Side-chain changes in a nanobody against a bacterial GntR-type protein

A histidine stands out in the surface examined here. It lies near the end of a helix, beside a phenylalanine, and its ring can both form hydrogen bonds and rest against nonpolar groups. It belongs to the target, a bacterial HTH gntR-type domain-containing protein, and the binder is a nanobody.

Target sequence: MVSESMAASRLIPQRLPAGRLGVAVVAELVDLIVTEQLKEGDLLPPEGVLSEHFGVSRTVLRESVKRLEEKGLVIVSQGRGTQVRAPGYWNMLDPVVLSALIDNDESLGVLDELTIVRASLESAMAGAVAESHTSEELRRLQNALTAMRESEFETDSFRQADVVFHYALMEISGNGLAENIAKHLYKRAVESSRYQGINPPDAVPLTLDEHGAIVDAIARNDVAGAQKAMHDHIHVSWERRRLPDHSPHVRSDGAEESDDQSSE

Starting nanobody sequence: EVQLVESGGGLVQPGGSLTLSCAASGFTAILYILAWYRQAPGKKRELVAGVNSIGITQYMDSVKGRFTISRDNAKNSVYLQMNSLRAEDTAVYYCAALVLGLSGETEEYWGQGTLVTVSS

Folding the sequences together gives this model.
């Protein structure tokens, strides 16, 4: 009795543009699905109930559910309701879906999968560049590597120079579809603090050596060598900085920087 | 086993301020609306303020501009900042949750209440 009065009349939304309300509703429902609070096969609550809980019109809610269906997260069946789909149907490249997957990934399993996809695509593109490039395209890669070396003592500049190197390689490869996918993944991943992780003190010289190996293989027209060098670089770079959430030896107070003096 | 525990009530002078807190536990709900109600002696319980899962708020007219509701999803808590208090704000204040469960059922839960007295 009190609950129906509370739901029906008390949470009239502040006047916001309908588009902003719809974006907020979509973002919340995406989070519920990605975190499995709404599981594969579950029916969403009826539109009227959701509309009241969110404090939005039925039109706004219906449009929000349609956006979920367009992202592959649900399927709408007339007379049967709206059902959460298996992850195989999700458009994981949709910016809202990808961000929710990365942001809610406590086990780092999503970032592990992202790394595999990155390695596969960028390895193929490295092979294409090794197979065919102009002298000017090779010089562009060599210049990008030089910029990385010149940034070795400034972390943000080094990370930016690394992006420039990878983007240059992707552009030179001539594979626009692979480039578009890889850049999308890379852009979202590098914004994640979990993907950035904590690099050991020797990460920069190792990274420079790995990029050098890629450029050297390309310069020799060594397709398989370029593929392997890029593949290994992406995996090893992630492995170096990946931190398990439950490690008792990881500290935020800088102990890692003081402890890594093992080189002779 | 949803529980709502209020705190922060007490005696305050007119024009004063008070912050009510409500800690919610035992939630396994998909969505929930958190609200503050109040009941003065001999009057009906009335909604003071509410906030839903996407942050949309509502206030009764007499408290607009004086009271602010907020929620901390990480702590499953809701707060009511009450400023410029008046004698007519004297009441027992209740934390309430309208919970939408996994099967689509709605259920309501209520705290035990905390007394706010505004008096000289």
């Amino acid at each position: 009795m009190v609950s129906e009065s509370m739901a029906a009349s008390r949470l009239i939304p502040q006047r916001l543009p309908a588009g902003r309300l719809g974006v907020a509703v979509v973002a919340e429902l995406v989070d519920l699905i990605v975190t499995e609070q709404l599981k594969e096969g579950d029916l969403l609550p009826p539109e009227g109930v959701l509309s009241e809980h969110f404090g939005v019109s039925r039109t706004v809610l219906r449009e929000s559910v349609k956006r979920l269906e367009e992202k592959g997260l649900v399927i709408v069946s007339q007379g049967r309701g709206t059902q959460v789909r298996a992850p195989g149907y999700w458009n994981m490249l949709d910016p809202v879906v990808l961000s929710a997957l990365i942001d809610n990934d406590e086990s780092l399993g999503v970032l592990d999968e992202l790394t595999i996809v990155r390695a596969s695509l960028e390895s193929a593109m490295a092979g294409a560049v090794a197979e065919s490039h102009t002298s000017e395209e090779l010089r562009r890669l060599q210049n990008a590597l030089t910029a990385m070396r010149e940034s070795e003592f400034e972390t943000d500049s080094f990370r930016q120079a690394d992006v420039v190197f990878h983007y240059a390689l992707m552009e030179i490869s001539g594979n626009g579809l692979a480039e578009n996918i890889a850049k999308h993944l890379y852009k979202r991943a590098v914004e994640s603090s979990r993907y950035q992780g904590i690099n050991p003190p020797d990460a920069v010289p190792l990274t420079l050596d790995e990029h050098g190996a890629i450029v050297d293989a390309i310069a020799r027209n060594d397709v398989a060598g370029a593929q392997k060098a890029m593949h290994d670089h992406i995996h090893v770079s992630w492995e170096r900085r990946r931190l398990p959430d439950h490690s008792p030896h990881v500290r935020s107070d800088g102990a890692e920087e003081s402890d890594d003096q093992s080189s002779e | 086993e949803v529980q709502l525990v209020e705190s922060g009530g007490g005696l305050v002078q007119p024009g004063g301020s008070l912050t009510l807190s409500c800690a919610a536990s035992g939630f396994t709900a998909i969505l929930y609306i958190l609200a503050w109600y109040r009941q003065a002696p001999g009057k009906k319980r009335e909604l003071v303020a509410g906030v839903n899962s996407i942050g949309i708020t509502q206030y009764m007219d007499s408290v607009k501009g004086r009271f602010t509701i907020s929620r901390d999803n990480a702590k499953n808590s809701v707060y009511l900042q009450m400023n410029s208090l008046r004698a007519e704000d004297t009441a027992v204040y209740y934390c309430a949750a309208l919970v939408l469960g996994l099967s689509g059922e709605t259920e309501e839960y209520w705290g035990q209440g905390t007394l706010v007295t505004v008096s000289s």

All structures and effects on binding described here are computed, not measured. Residues are numbered sequentially along each chain, without an antibody numbering scheme. Each variant is compared with the parent sequence, meaning the best design up to that point.

1. Mutating binder Ile54 to Glu, in CDR2, lowers predicted affinity. A branched hydrocarbon gives way to a charged carboxylate, which is costly to bury. Neither the starting design nor this variant can be placed reliably on the target, however, so no particular contact accounts for the result. Ile54 stays.

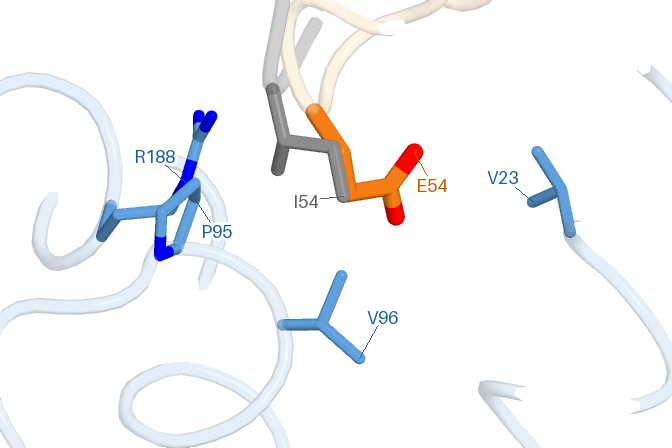
Binder Ile54 (gray) to Glu (orange), with the old binder laid onto the new pose and target Val23, Pro95, Val96 and Arg188 in blue. Here and below, any dashes link polar atoms that lie close in one sampled model; a bond that most other predictions lack is treated as absent in the text.

2. Binder Asn52 to Val, also in CDR2, is predicted to be deleterious. Valine is close to asparagine in size but lacks its hydrogen-bonding amide. That difference may matter, although the binding geometry is uncertain both before and after the mutation. The parent sequence keeps Asn52.

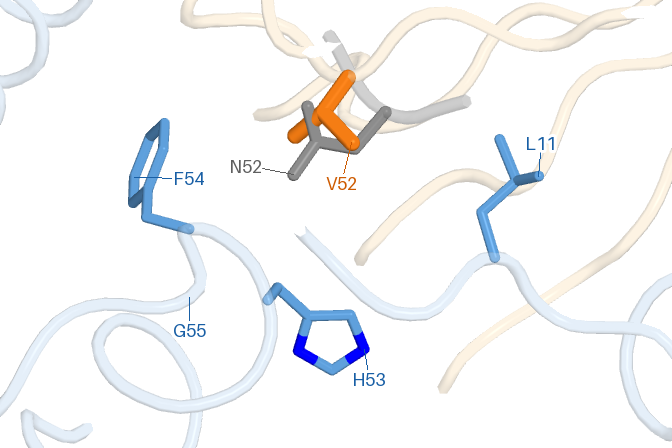
Binder Asn52 to Val, shown with target Leu11, His53, Phe54 and Gly55.

3. Changing binder Gly101 to Leu, in CDR3, gives a large predicted gain. The nanobody now takes up a defined position on the target, yet the new leucine only grazes target Pro45, too little to explain so large an effect. Glycine allows an unusually wide range of backbone conformations, so one possibility is that replacing it steadies the loop in a shape suited to binding. Leu101 is carried forward.

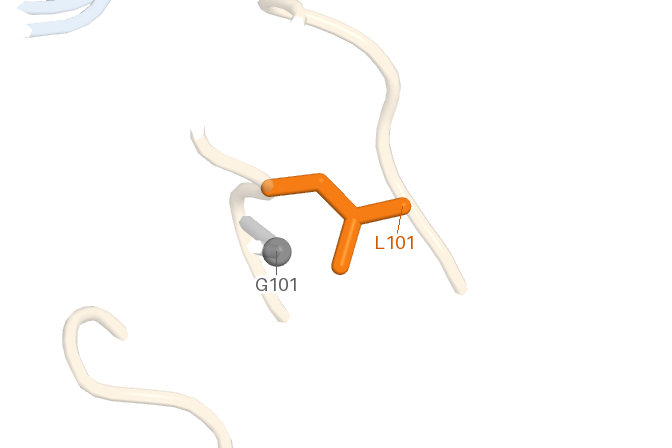
Binder Gly101 to Leu, with no target residue near enough to be drawn.

4. Binder Glu108 to Leu, further along CDR3, is predicted to be neutral. The glutamate lies against target Ser3 and Met6, whereas the leucine finds no consistent partner. Binder Ile30 also loses its contact with target Gln37. Since these contacts disappear at no evident cost, they probably contribute little. Glu108 is retained.

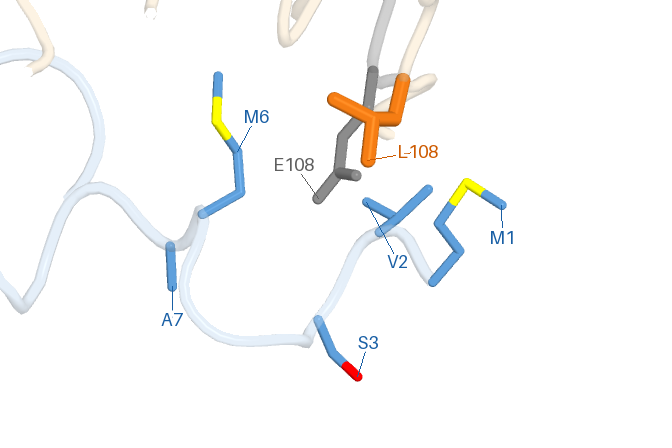
Binder Glu108 to Leu, shown with target Met1, Val2, Ser3, Met6 and Ala7.

5. Predicted affinity is about the same after mutating binder Leu98 to Met in CDR3. Leucine sits against target Met6, while the more flexible methionine only brushes it. Both side chains are nonpolar and similar in volume, which may be why the exchange is tolerated despite the looser fit. The parent sequence is unchanged.

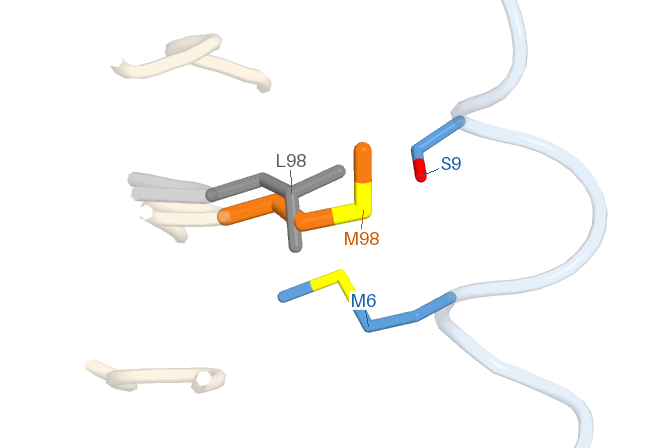
Binder Leu98 to Met, shown with target Met6 and Ser9.

6. Binder Tyr32 to Thr, in CDR1, is computed to be favorable. The tyrosine makes only glancing contact with target His53, but with threonine here, the backbone of residue 32 forms a hydrogen bond to that histidine. Two contacts are lost elsewhere, binder Ile30 with target Gln37 and binder Leu100 with target Pro45. Because the new bond comes from the main chain, the benefit may lie in removing a bulky ring and letting the loop settle, more than in threonine's own hydroxyl. Thr32 joins Leu101 in the parent sequence.

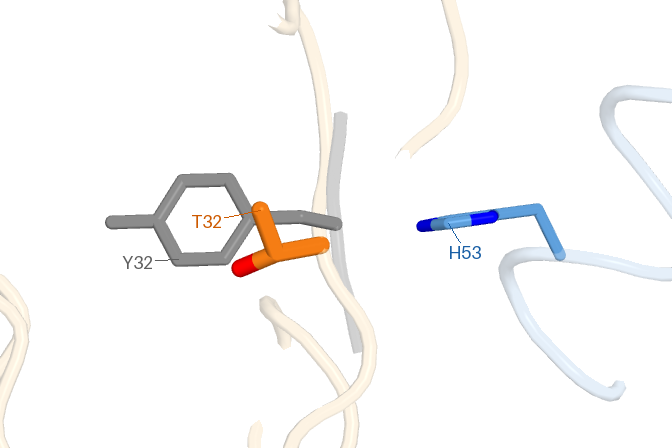
Binder Tyr32 to Thr, shown with target His53.

7. Mutating binder Gly50 to Phe, in CDR2, leaves predicted affinity essentially unchanged. Glycine scarcely reaches target Leu11, and the phenyl ring makes a fuller hydrophobic contact with it. There appears to be room for a large side chain here, but filling that room brings no clear advantage. Gly50 remains.

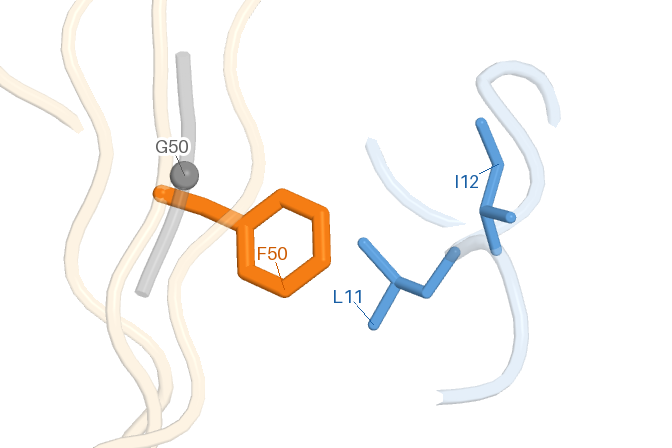
Binder Gly50 to Phe, shown with target Leu11 and Ile12.

8. Binder Ile54 to Tyr causes a large predicted loss. In the parent sequence, this CDR2 isoleucine nestles among target Ala24, Val25, Glu28 and Phe54, a mostly nonpolar patch formed by helical residues. With tyrosine, the nanobody no longer has a well-defined placement. A likely reading is that the long, rigid ring and its hydroxyl do not fit where a compact aliphatic group does. Ile54 is kept.

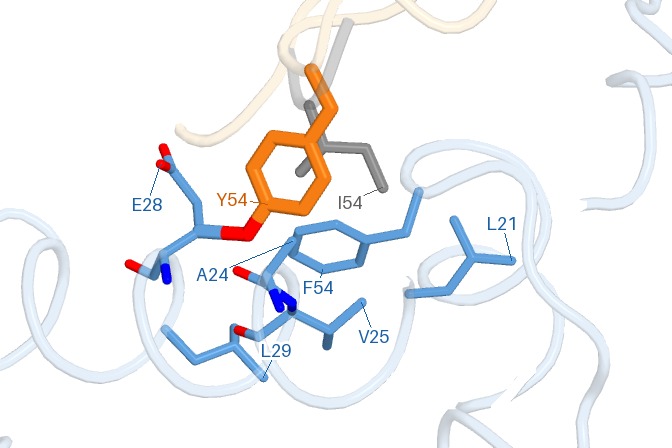
Binder Ile54 to Tyr, shown with target Leu21, Ala24, Val25, Glu28, Leu29 and Phe54.

9. Changing binder Gly50 to Glu is expected to have little effect on affinity. The carboxylate forms a salt bridge with target Arg10, in place of glycine's faint contact with target Leu11. Meanwhile binder Ile56 gains a contact with target Leu16, and binder Ile33 loses one with target Leu11. The ion pair may be offset by that loss or by the cost of stripping water from two charges. Neither replacement for Gly50 is adopted.

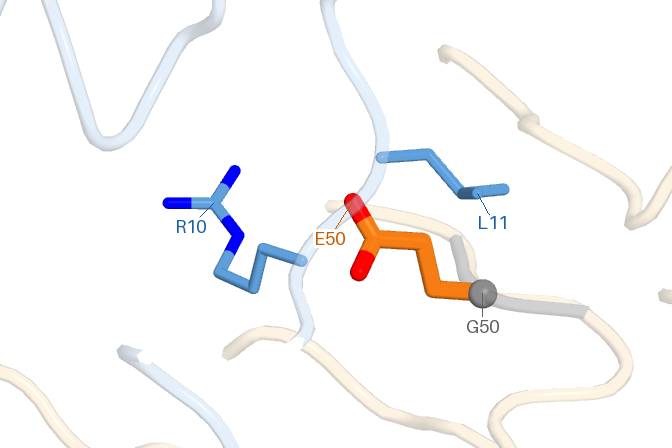
Binder Gly50 to Glu, shown with target Arg10 and Leu11.

10. Binder Asn52 to Leu is expected to reduce affinity. The asparagine makes a hydrogen bond to the backbone of target Phe54, whereas leucine can only lean against that residue. New contacts elsewhere, from binder Ile56, Leu98 and Leu100 to target Gln14, His53 and Pro45 respectively, do not make up the difference. Together with the earlier valine result, this suggests that position 52 needs a polar group to satisfy the target's main chain. Asn52 stays.

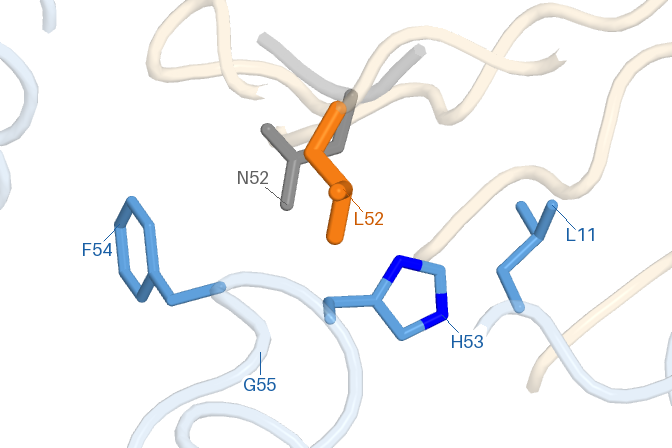
Binder Asn52 to Leu, shown with target Leu11, His53, Phe54 and Gly55.

11. Shortening binder Ile54 to Val is computed to be unfavorable. Valine, one carbon smaller, still meets target Ala24, Glu28 and Phe54 but no longer reaches Val25. An added contact between binder Leu98 and target Ala7 does not compensate. With glutamate, tyrosine and valine all falling short, the patch seems to select for both nonpolar character and a particular size. The parent sequence retains Ile54.

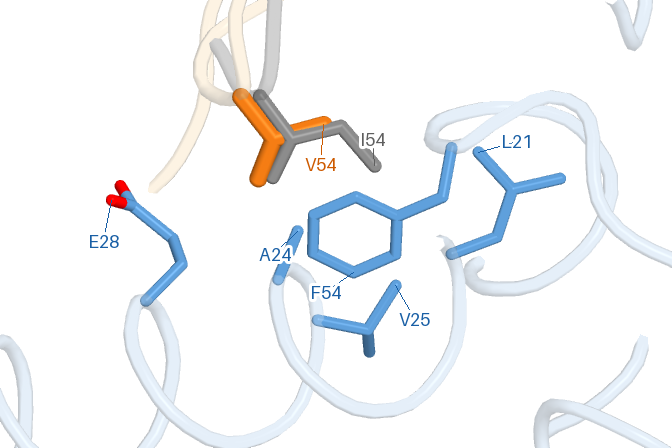
Binder Ile54 to Val, shown with target Leu21, Ala24, Val25, Glu28 and Phe54.

12. Binder Ile33 to Thr, in CDR1, brings neither a predicted gain nor a loss. Isoleucine rests on target Leu11 and His53, while the smaller, more polar threonine only skims His53. Around it, binder Ser53 gains a hydrogen bond to target His53, and binder Leu100 and Leu102 come against target Pro45. In exchange, binder Ile30 parts from target Pro45 and binder Leu31 from target Glu28. These shifts may roughly cancel, and Ile33 is kept.

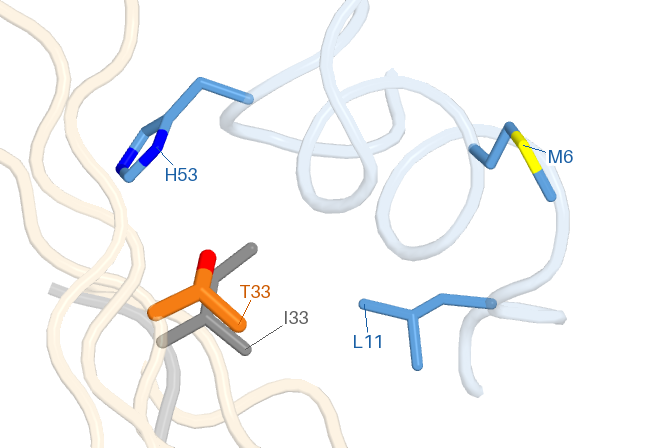
Binder Ile33 to Thr, shown with target Met6, Leu11 and His53.

13. Mutating binder Leu101 to Tyr is predicted to be neutral. Either side chain makes only marginal contact with target Pro45. Binder Leu98 gains packing and a backbone hydrogen bond with target His53, and binder Glu108 reaches target Val2, without a clear net benefit. That two such different residues serve about equally fits the idea that the earlier gain comes from replacing glycine. Leu101 remains.

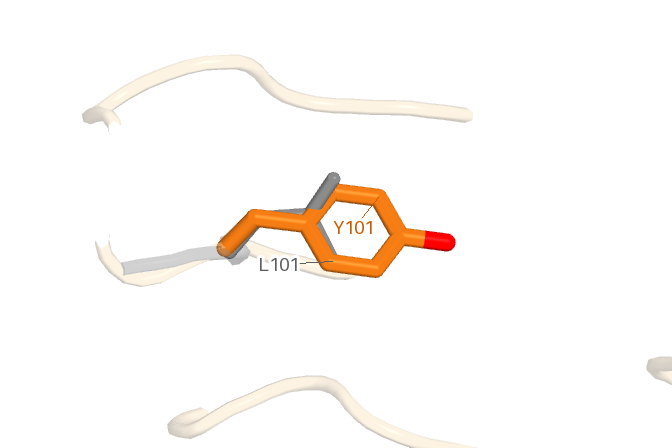
Binder Leu101 to Tyr, with no target residue close enough to appear.

14. Binder Gln58 to Asn, in CDR2, is predicted to be beneficial. Glutamine lies against target Leu11 and forms a hydrogen bond to the backbone of target Ile12. Asparagine, with the same amide on a shorter arm, instead bonds to the backbone of target Arg10 and Leu11 and rests against Pro13. Binder Ile33 now meets target Ile12, and binder framework residues Tyr37 and Leu47 meet target Leu11, so the shorter side chain plausibly lets this target loop sit closer. Binder Ile54 loses touch with target Val25, which cautions against explaining the Val54 result by that contact alone. Asn58 is carried forward.

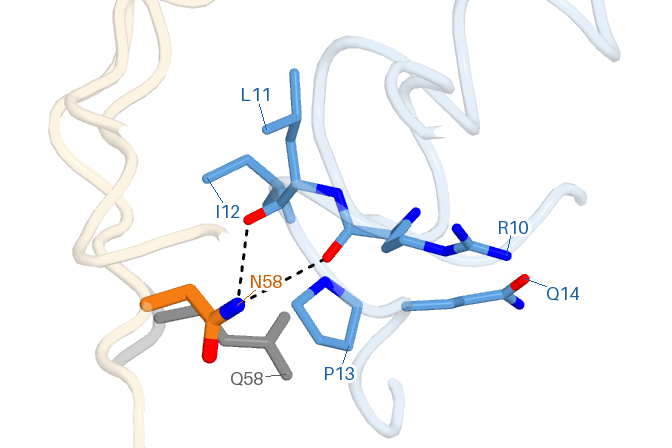
Binder Gln58 to Asn, shown with target Arg10, Leu11, Ile12, Pro13 and Gln14.

The best design overall is variant 14, which combines Tyr32 to Thr, Gln58 to Asn and Gly101 to Leu. Its predicted affinity is much higher than that of the starting design, and its interface is modelled with moderate confidence.

Final nanobody sequence: EVQLVESGGGLVQPGGSLTLSCAASGFTAILTILAWYRQAPGKKRELVAGVNSIGITNYMDSVKGRFTISRDNAKNSVYLQMNSLRAEDTAVYYCAALVLLLSGETEEYWGQGTLVTVSS

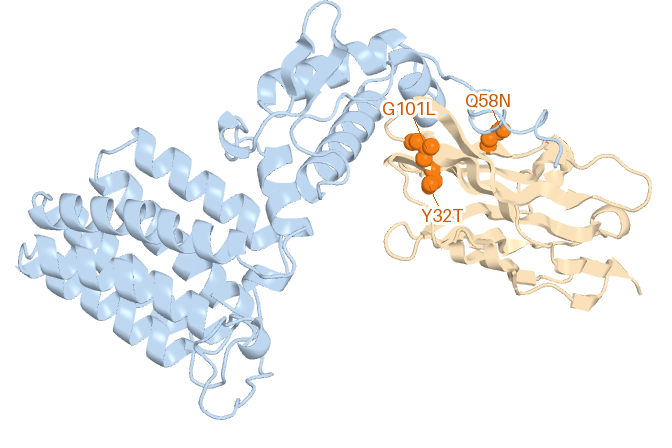
The whole final complex, with the target in pale blue, the binder in pale orange and the changed binder side chains Thr32, Asn58 and Leu101 as orange spheres.

Against this target, the predictions favor a broad aliphatic surface supported by hydrogen bonds to the target's backbone. Target His53 is central, surrounded by binder Leu31, Ile33, Leu98 and Leu100. Target Leu11 is covered by binder Ile33, Tyr37, Leu47 and Leu98, and target Met6 by binder Ala96, Leu98, Glu108 and Trp110. Several of these binder residues are never varied, so their importance is inferred from the structure alone.

The clearest side-chain preferences are in CDR2. Binder position 54 does best with isoleucine against target Ala24, Glu28 and Phe54. Positions 52 and 58 do best with asparagine, the former bonding to the backbone of target His53 and Phe54, the latter to that of target Arg10 and Leu11. In the other binder loops, the predictions favor threonine over tyrosine at 32 and leucine or tyrosine over glycine at 101. Both may act through loop shape, since neither is among the main contacts of the final complex.

The choices computed to be unfavorable in the binder are a charged, aromatic or smaller residue at 54, an aliphatic residue at 52, and glycine at 101. Extra packing or a salt bridge from position 50 brings no predicted gain, nor do the mutations tried at 33, 98 and 108, so an added contact is not by itself evidence of a better design.